A proline, the first of a back-to-back pair in a loop, stands out in this site on the peptidase inhibitor I78 family-domain-containing protein from Tuberaceae. The site also holds valines, isoleucines and charged residues of both signs. The binder is an antibody Fv.

Target: MSSNEERTFNRLLDEQRAQNNPASVNTASEAEWRTKLSGKKIIDGQAYSADTFSKRDLPEKHRVIPPGVVVTKDYHHDRLNVHVDEQGNTTHVTFG

Starting design: VH: QVQLVQSGAEVKKPGASVKVSCKASGYTFTNNNMHWVRQAPGQGLEWMGRIDPGDGDTKYAPRLQDRVTMTRDTSTSTVYMELSSLRSEDTAVYYCARQFLESLDYWGQGTTVTVSS VL: DVVMTQSPLSLPVTLGQPASISCKSSQSLEDDFSDYSLNWFQQRPGQSPRRLIYWLSRRSSGVPDRFSGSGSGTDFTLKISRVEAEDVGVYYCMQLLDDVATFGQGTRLEIK

Computed backbone of the complex, before any changes:
């Protein structure tokens, strides 16, 4: 199975779960992104490093949120919010 | 401590080219985009473009895109801005500035380029 | 093609009095998180620009609390609650979107 076919299959599974329980899909996807971003500094560039994650590799709908920023009252269930510290290190992630 | 140290002043004739350097220290060079901004005497700040030092990707201001080239050398943590076909209106102080998120947090000391016949 | 428009372009102020500088973006921002791409810089005579305010309202280290930034959508404001002699210089707003920095024209603050 090619990596494109695997991505398509996994996406279809996620869509089926979303139809049954959208909050559960957000929680599971949030946990997956938490694992991917844990201990990572968000960077602008495409440098490979175990300690960094490029903004270019985040989902299409995302925000990188600095400390102390009061984010909007709007809610987008498929938008990844990546919270960072003063140095750009990921502190936590949410969907909204 | 983040530092951006630029090359020294240049005097050029119209039609020549100039290449200004900006050496970065105090952080991982490839993590942050570097911007170039210029300021003609008595004028405001004009964005020229930016380079991603990780892969060398560039974006240029449309007014300058046919004359400006930005490059980097990761082994020396240095970015370069080259402006060709110089005109008298290119007389300016040229600054490099580091991007962090949606801001420019550190600036170089500036490089004066004078274009005179 | 974002245009940042500052007003006033020249701002004479009496020492100890408040000052306010307006910055208006030509781009309609539909997501108010984009407001946090708004920055303010100070340039004292003969010096490089210095960041005053980033992420809309956050003061850079060493910037006095008499400086504050605010705004939303297309309209942003830098306020100085009490102008001091050291505040003389030119102030620029800047919005950084999609790796493109767009500066306002600058506001020259002078002491009357």
């Amino acid at each position: 199975m090619s990596s494109n076919e695997e991505r398509t299959f996994n996406r279809l599974l996620d869509e089926q779960r979303a139809q049954n329980n959208p909050a559960s899909v957000n929680t599971a996807s949030e946990a997956e992104w938490r694992t991917k971003l844990s201990g990572k500094k968000i960077i602008d560039g495409q440098a490979y490093s175990a300690d960094t994650f490029s903004k270019r590799d985040l989902p299409e709908k995302h925000r990188v949120i600095p400390p102390g920023v009061v984010v909007t009252k709007d809610y987008h269930h498929d938008r990844l919010n990546v919270h960072v510290d003063e140095q750009g290190n990921t502190t936590h992630v949410t969907f909204g | 401590q983040v530092q951006l140290v630029q090359s020294g002043a240049e005097v050029k004739k119209p039609g020549a080219s100039v290449k200004v350097s900006c050496k970065a220290s105090g952080y991982t060079f490839t993590n942050n985009n570097m911007h170039w901004v210029r300021q003609a005497p008595g004028q405001g700040l004009e964005w020229m473009g930016r380079i991603d030092p990780g892969d060398g990707d560039t974006k240029y201001a449309p007014r300058l895109q046919d004359r400006v080239t930005m490059t980097r050398d990761t082994s020396t943590s240095t970015v370069y801005m080259e402006l060709s076909s110089l005109r008298s209106e290119d007389t300016a102080v040229y600054y490099c500035a580091r991007q962090f998120l949606e801001s420019l947090d550190y600036w170089g000391q500036g490089t004066t380029v004078t274009v005179s016949s | 093609d974002v245009v940042m428009t500052q007003s006033p372009l020249s701002l004479p102020v009496t020492l100890g009095q408040p000052a306010s500088i307006s910055c208006k973006s030509s781009q309609s921002l539909e997501d108010d998180f984009s407001d946090y791409s708004l920055n303010w810089f100070q340039q004292r005579p003969g010096q490089s620009p210095r960041r005053l305010i980033y992420w809309l309202s956050r003061r850079s280290s060493g910037v006095p609390d008499r400086f504050s930034g605010s705004g939303s959508g297309t309209d942003f404001t830098l306020k100085i609650s009490r102008v001091e002699a050291e505040d003389v210089g030119v102030y620029y707003c800047m919005q950084l979107l999609d790796d493109v920095a767009t500066f306002g024209q600058g506001t020259r603050l002078e002491i009357k």

Every statement about binding here comes from a computed assessment of a modelled structure, and neither structures nor outcomes are measured. HC and LC mark residues of the binder's heavy and light chains, each numbered sequentially rather than by an antibody scheme. Residues without a chain label belong to the target. Each design is built from and compared with the parent sequence, the best one so far.

## Design 1

What does LC S34G, in CDR-L1, do to binding?

Result: It is predicted to impair binding greatly. LC S34 has no stable contact with the target, and the variant cannot be placed reliably, so contacts do not explain the loss. Glycine may make the loop too flexible.

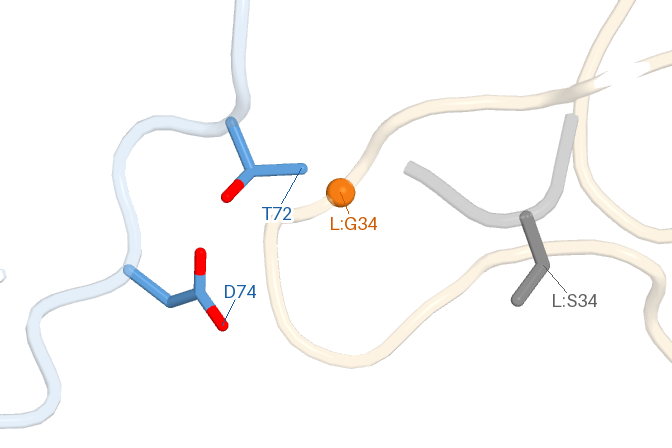
LC S34G laid onto the parent's pose near T72 and D74, with the old side chain gray, the new residue orange and target residues blue. Each close-up shows one of several predicted models, with close polar atoms joined by dashes; the description keeps to bonds found in a majority of the models.

## Design 2

How does LC W55M, in CDR-L2, fare?

Result: Methionine is predicted to impair binding. The tryptophan rests against P66 and P67, whereas methionine keeps only P66. The pose moves, HC D55 loses its salt bridge to R56, and HC L101 gains a backbone hydrogen bond to K55. A flexible chain may cover the prolines less well than a ring.

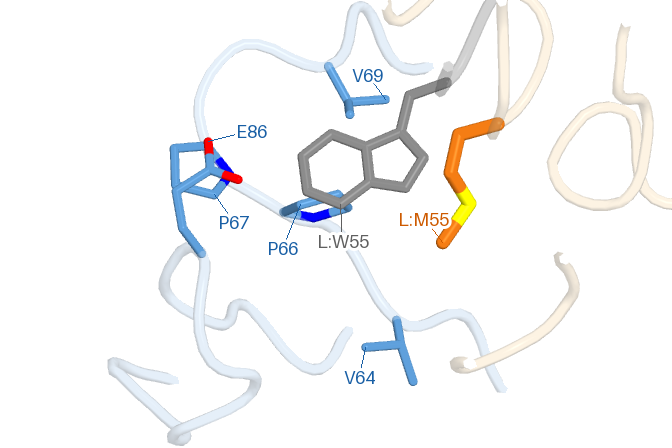
LC W55M with V64, P66, P67, V69 and E86.

## Design 3

What follows from HC N32L + HC F100Y + LC F33T + LC Y54K, spanning CDR-H1, CDR-H3, CDR-L1 and the framework?

Result: Together they are predicted to impair binding. LC T33 still meets R63 but loses the phenylalanine's packing against I65 and P66. HC Y100 hydrogen-bonds to the backbone of Q87 and G88, where phenylalanine packs, and leans on K41. HC 32 and LC 54 only graze D44 and E86, respectively, before and after. Lost nonpolar contact may matter, but no substitution is isolated.

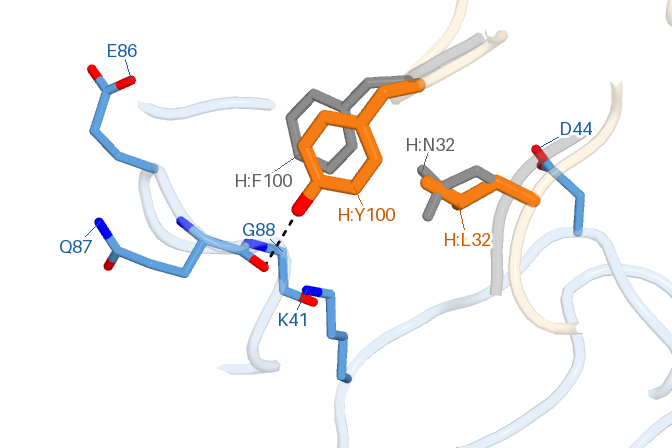
HC F100Y + HC N32L with K41, D44, Q87 and G88.

## Design 4

What is the effect of LC Y36L, in CDR-L1?

Result: Predicted binding is about the same, and the parent sequence stays. Leucine keeps the tyrosine's contact with V69 but cannot hydrogen-bond to the V70 backbone, which suggests that this bond contributes little.

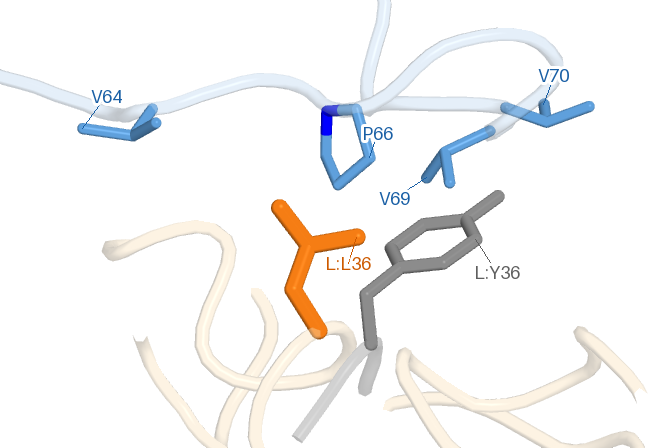
LC Y36L with V64, P66, V69 and V70.

## Design 5

How does LC W55Q, in CDR-L2, compare?

Result: Glutamine is predicted to impair binding severely. No dependable pose emerges to show what replaces the tryptophan's packing on P66 and P67. A polar amide probably suits these nonpolar rings even less than methionine does.

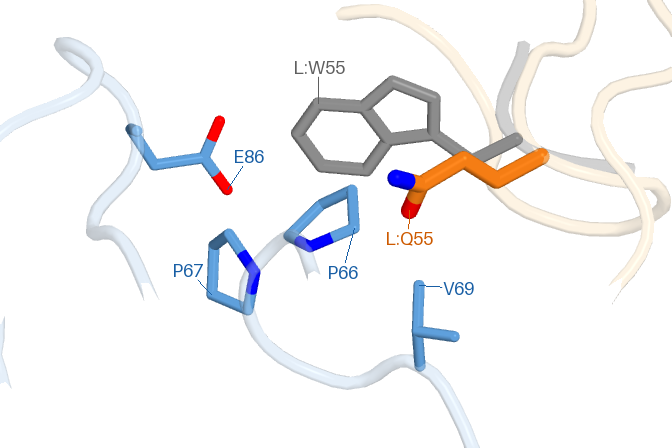
LC W55Q laid onto the parent's pose beside P66, P67, V69 and E86.

## Design 6

What happens with HC N32I + HC E102D + LC F33L + LC Y36R, in CDR-H1, CDR-H3 and CDR-L1?

Result: This set is predicted to impair binding greatly. In the parent sequence, HC N32 skims D44, HC E102 pairs with K55, LC F33 covers R63, I65 and P66, and LC Y36 meets V69 and V70. Arginine beside valines could be costly, but with no reliable pose and several substitutions, the cause stays open.

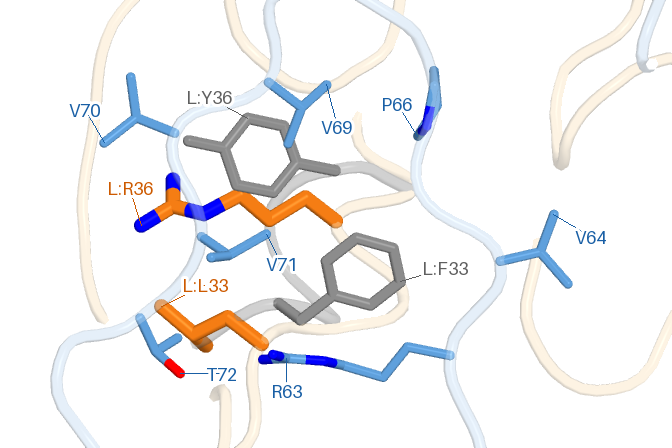
LC F33L + LC Y36R laid onto the parent's pose near R63, P66, V69 and V70.

## Design 7

What does LC W55P do in CDR-L2?

Result: Binding is predicted to hold steady, and tryptophan stays. Proline packs against P66 and V69 instead of P66 and P67. Elsewhere, HC N33 reaches D44, HC L101 gains a backbone hydrogen bond to K55, and LC F33 meets K61. Set beside methionine and glutamine, this suggests that a rigid, largely nonpolar ring matters more here than size.

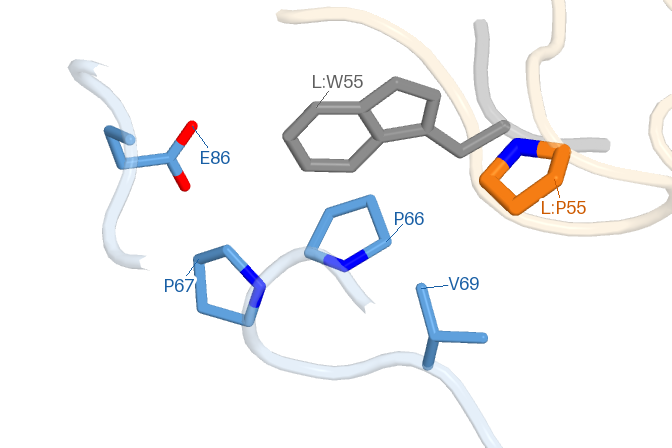
LC W55P with P66, P67, V69 and E86.

## Design 8

How does binding respond to LC D31S, in CDR-L1?

Result: Little change is predicted, so serine is not kept. The salt bridge to R79 gives way to a backbone hydrogen bond with the same arginine, and HC N33 settles against D44. These gains may offset the lost charge pair.

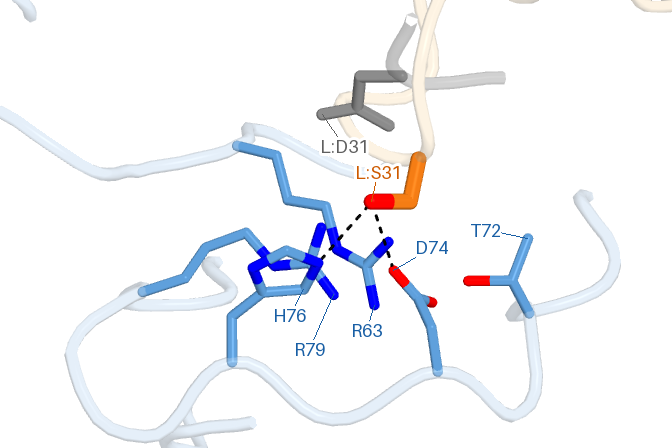
LC D31S with R63, D74, H76 and R79.

## Design 9

What comes of HC D55E, in CDR-H2?

Result: It is predicted to leave binding much as it is, and aspartate remains. The longer glutamate lies against Q46 instead of pairing with R56, so that salt bridge appears replaceable.

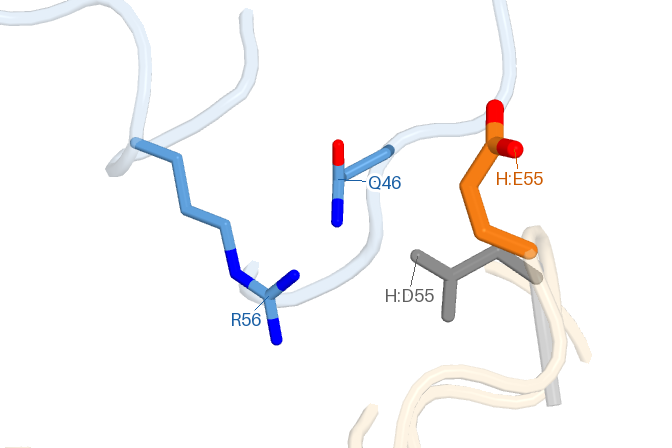
HC D55E with Q46 and R56.

## Design 10

How does HC N32K + HC D55N + HC L101W + LC F33V fare, across the heavy-chain CDRs and CDR-L1?

Result: The combination is predicted to impair binding sharply. It removes the acid that pairs with R56 and the ring that covers R63, I65 and P66. It also enlarges HC 32, which brushes D44, and HC 101, which brushes D44, V64 and V84. Tryptophan might crowd that space, but the pose is too uncertain to tell.

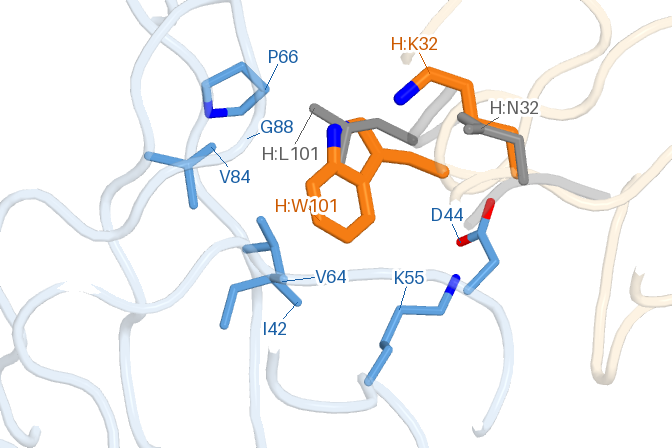
HC L101W + HC N32K with I42, D44, K55, V64 and V84.

## Design 11

What is the effect of HC Q99K, in CDR-H3?

Result: Lysine is predicted to improve binding and enters the parent sequence. Like the glutamine, it packs against D44, but its positive charge adds a salt bridge, which probably outweighs the nearby like charge of K55. HC N33 also gains packing and a backbone hydrogen bond with D44, and HC L101 now rests on V84.

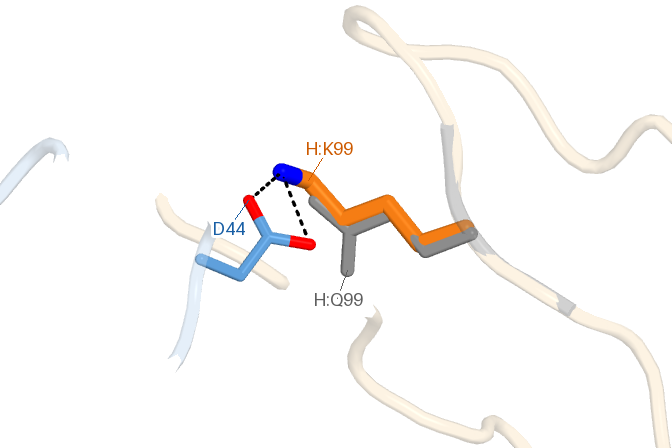
HC Q99K with D44.

## Design 12

What does LC F33W do in CDR-L1?

Result: Predicted binding hardly moves, and phenylalanine stays. In the current parent sequence, LC F33 lies against R79, while tryptophan lies against R63. Aromatic rings can stack on arginine, so this may be an even trade.

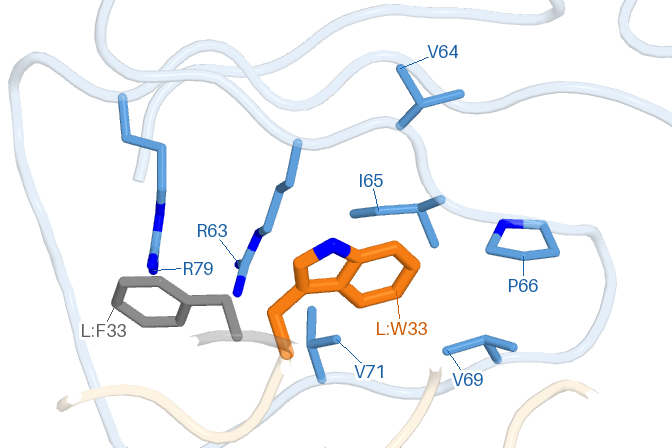
LC F33W with R63, I65, P66 and R79.

## Design 13

How does HC N33S, in CDR-H1, compare?

Result: The substitution is predicted to improve binding and is carried forward. Serine keeps the asparagine's packing and backbone hydrogen bond with D44 and adds a side-chain hydrogen bond to it. The short hydroxyl seems well placed for this acid, enough to tolerate LC D31 now lying near the similarly charged D74.

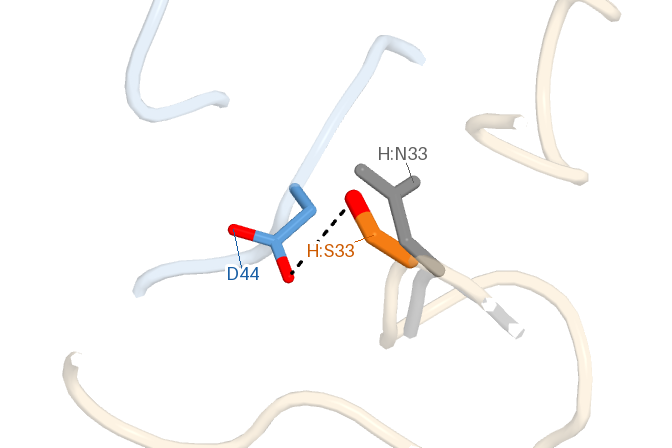
HC N33S with D44.

## Design 14

What follows from HC N32Q + HC S33I + HC E102W + LC R58K, in CDR-H1, CDR-H3 and CDR-L2?

Result: The set is predicted to improve binding, and this design becomes the parent sequence. HC W102 gives up the glutamate's salt bridge with K55 to cover V64, P66 and V84 and hydrogen-bond to the V64 backbone. An indole, with its broad face and NH donor, plausibly suits that patch. HC Q32 turns a glancing contact with D44 into a hydrogen bond to its backbone, while HC I33 still packs on D44 but loses the serine's hydrogen bonds. LC K58 retains the arginine's bond to the P67 backbone and salt bridge with E86, and adds packing on V69.

The pose also shifts. HC D55 and HC D57 lose their salt bridges to R56, while HC N31 bonds to the G45 backbone, HC D52 bonds to the Q46 backbone, and HC L101 meets I42. No single substitution can take the credit.

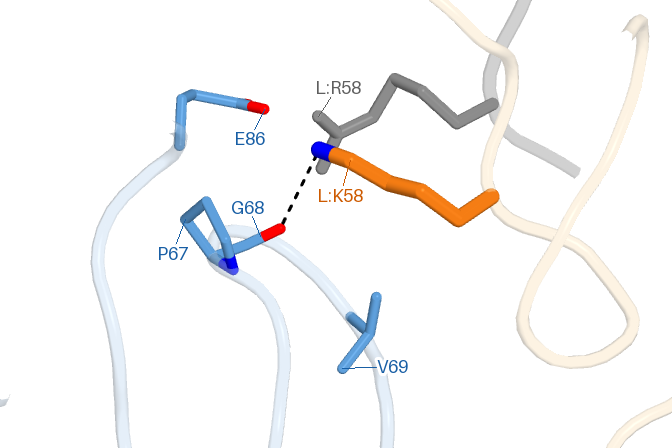
LC R58K with P67, G68, V69 and E86.

## Design 15

What comes of HC N31D, in CDR-H1?

Result: No real change in binding is predicted, and asparagine remains. Both residues pack against I43 and bond backbone to backbone with D44 and G45. Such bonds need no particular side chain, which may explain the tolerance.

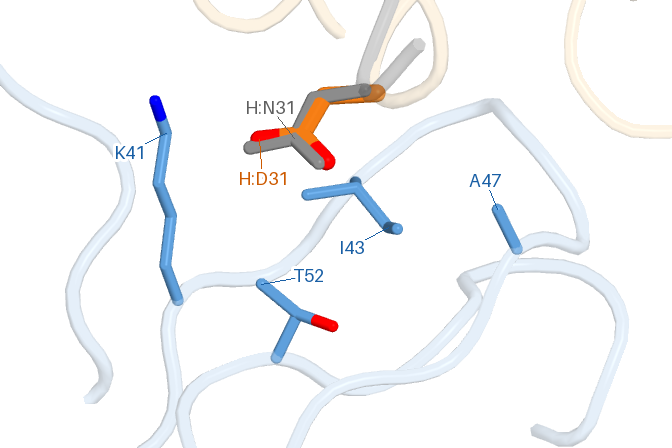
HC N31D with K41, I43, A47 and T52.

## Design 16

What happens with HC F100L + HC L101K + LC S34P + LC Y54D, in CDR-H3, CDR-L1 and the framework?

Result: These substitutions are predicted to impair binding greatly. In the parent sequence, HC F100 rests on Q87, HC L101 on I42 and LC Y54 on P66, while LC S34 skims H62 and R63. The variant has no trustworthy pose. Charges facing I42 and P66 could be to blame, as could a proline distorting CDR-L1.

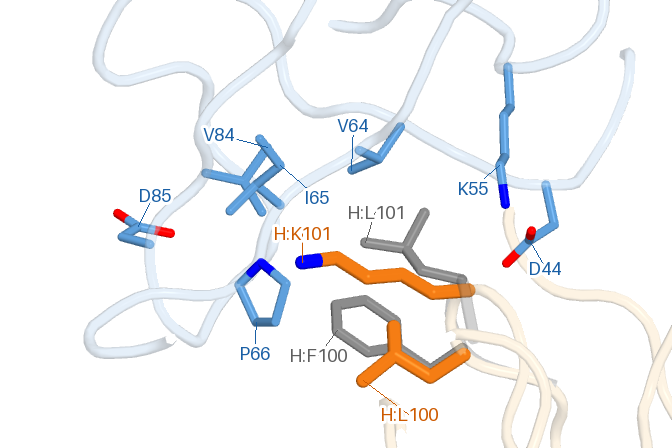
HC L101K + HC F100L laid onto the parent's pose near D44, K55, V64, P66 and V84.

## Design 17

How does binding respond to HC G54S, in CDR-H2?

Result: It is predicted to stay level, so glycine is retained. Where glycine only brushes A47, serine packs on Q46 and A47 and hydrogen-bonds to the Q46 backbone. However, HC Q32 loses its bond to the D44 backbone, perhaps cancelling the gain.

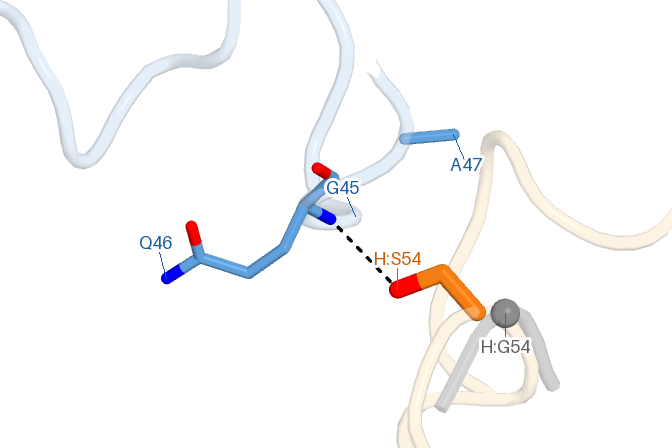
HC G54S with G45, Q46 and A47.

## Design 18

What does LC K58I do in CDR-L2?

Result: Predicted binding is essentially unchanged, and lysine stays. Isoleucine keeps the V69 contact and adds P66, but gives up the P67 hydrogen bond and E86 salt bridge. LC D35 also loses its salt bridge with K55. Nonpolar packing may compensate for these polar contacts.

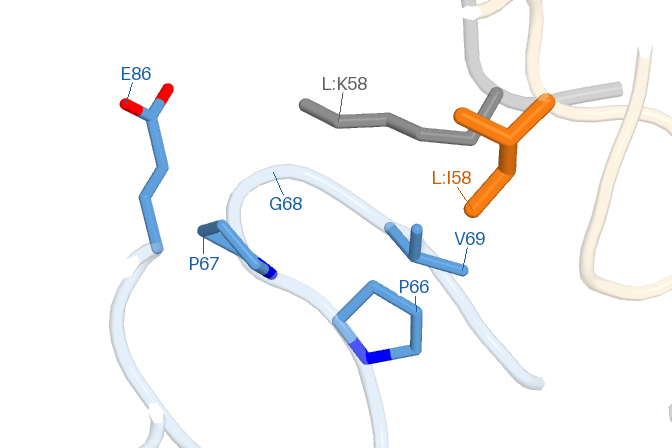
LC K58I with P66, P67, V69 and E86.

## What the target wants

Design 14 is the best overall and is predicted to bind far better than the starting design, from which it differs by HC N32Q + HC N33I + HC Q99K + HC E102W + LC R58K.

Final design: VH: QVQLVQSGAEVKKPGASVKVSCKASGYTFTNQIMHWVRQAPGQGLEWMGRIDPGDGDTKYAPRLQDRVTMTRDTSTSTVYMELSSLRSEDTAVYYCARKFLWSLDYWGQGTTVTVSS VL: DVVMTQSPLSLPVTLGQPASISCKSSQSLEDDFSDYSLNWFQQRPGQSPRRLIYWLSKRSSGVPDRFSGSGSGTDFTLKISRVEAEDVGVYYCMQLLDDVATFGQGTRLEIK

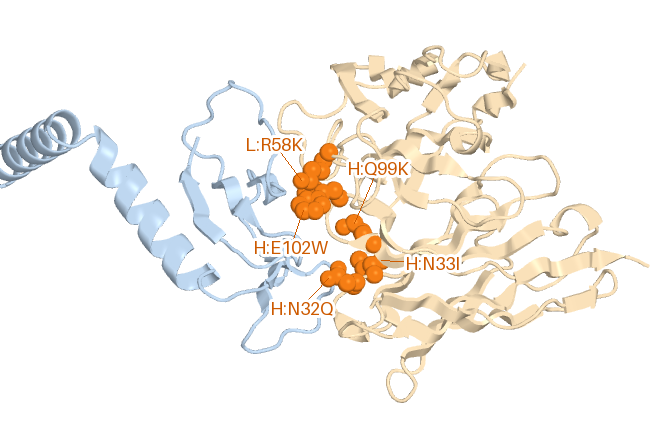
The whole final complex, with the target pale blue, the binder pale orange and side chains that differ from the start as orange spheres.

The predictions favor surrounding D44 with a positive charge at HC 99 and hydrogen bonds to the target's backbone from HC 31 and HC 32. At HC 33, serine helps on its own, while isoleucine is supported only in combination.

They also favor covering the nonpolar patch around V64, P66, V69 and V84. LC 55 does best with a ring, either tryptophan or proline, and LC 58 accepts lysine or isoleucine. The best design also has tryptophan at HC 102 and tyrosine at LC 54 against P66, leucine at HC 101 against I42, and phenylalanine at HC 100 against Q87, though none of these is tested alone.

The predictions disfavor methionine and especially glutamine at LC 55, glycine at LC 34, and combinations that shrink LC F33 or put charges at HC 101 and LC 54. Salt bridges to R56, R79 and E86 appear exchangeable for other contacts.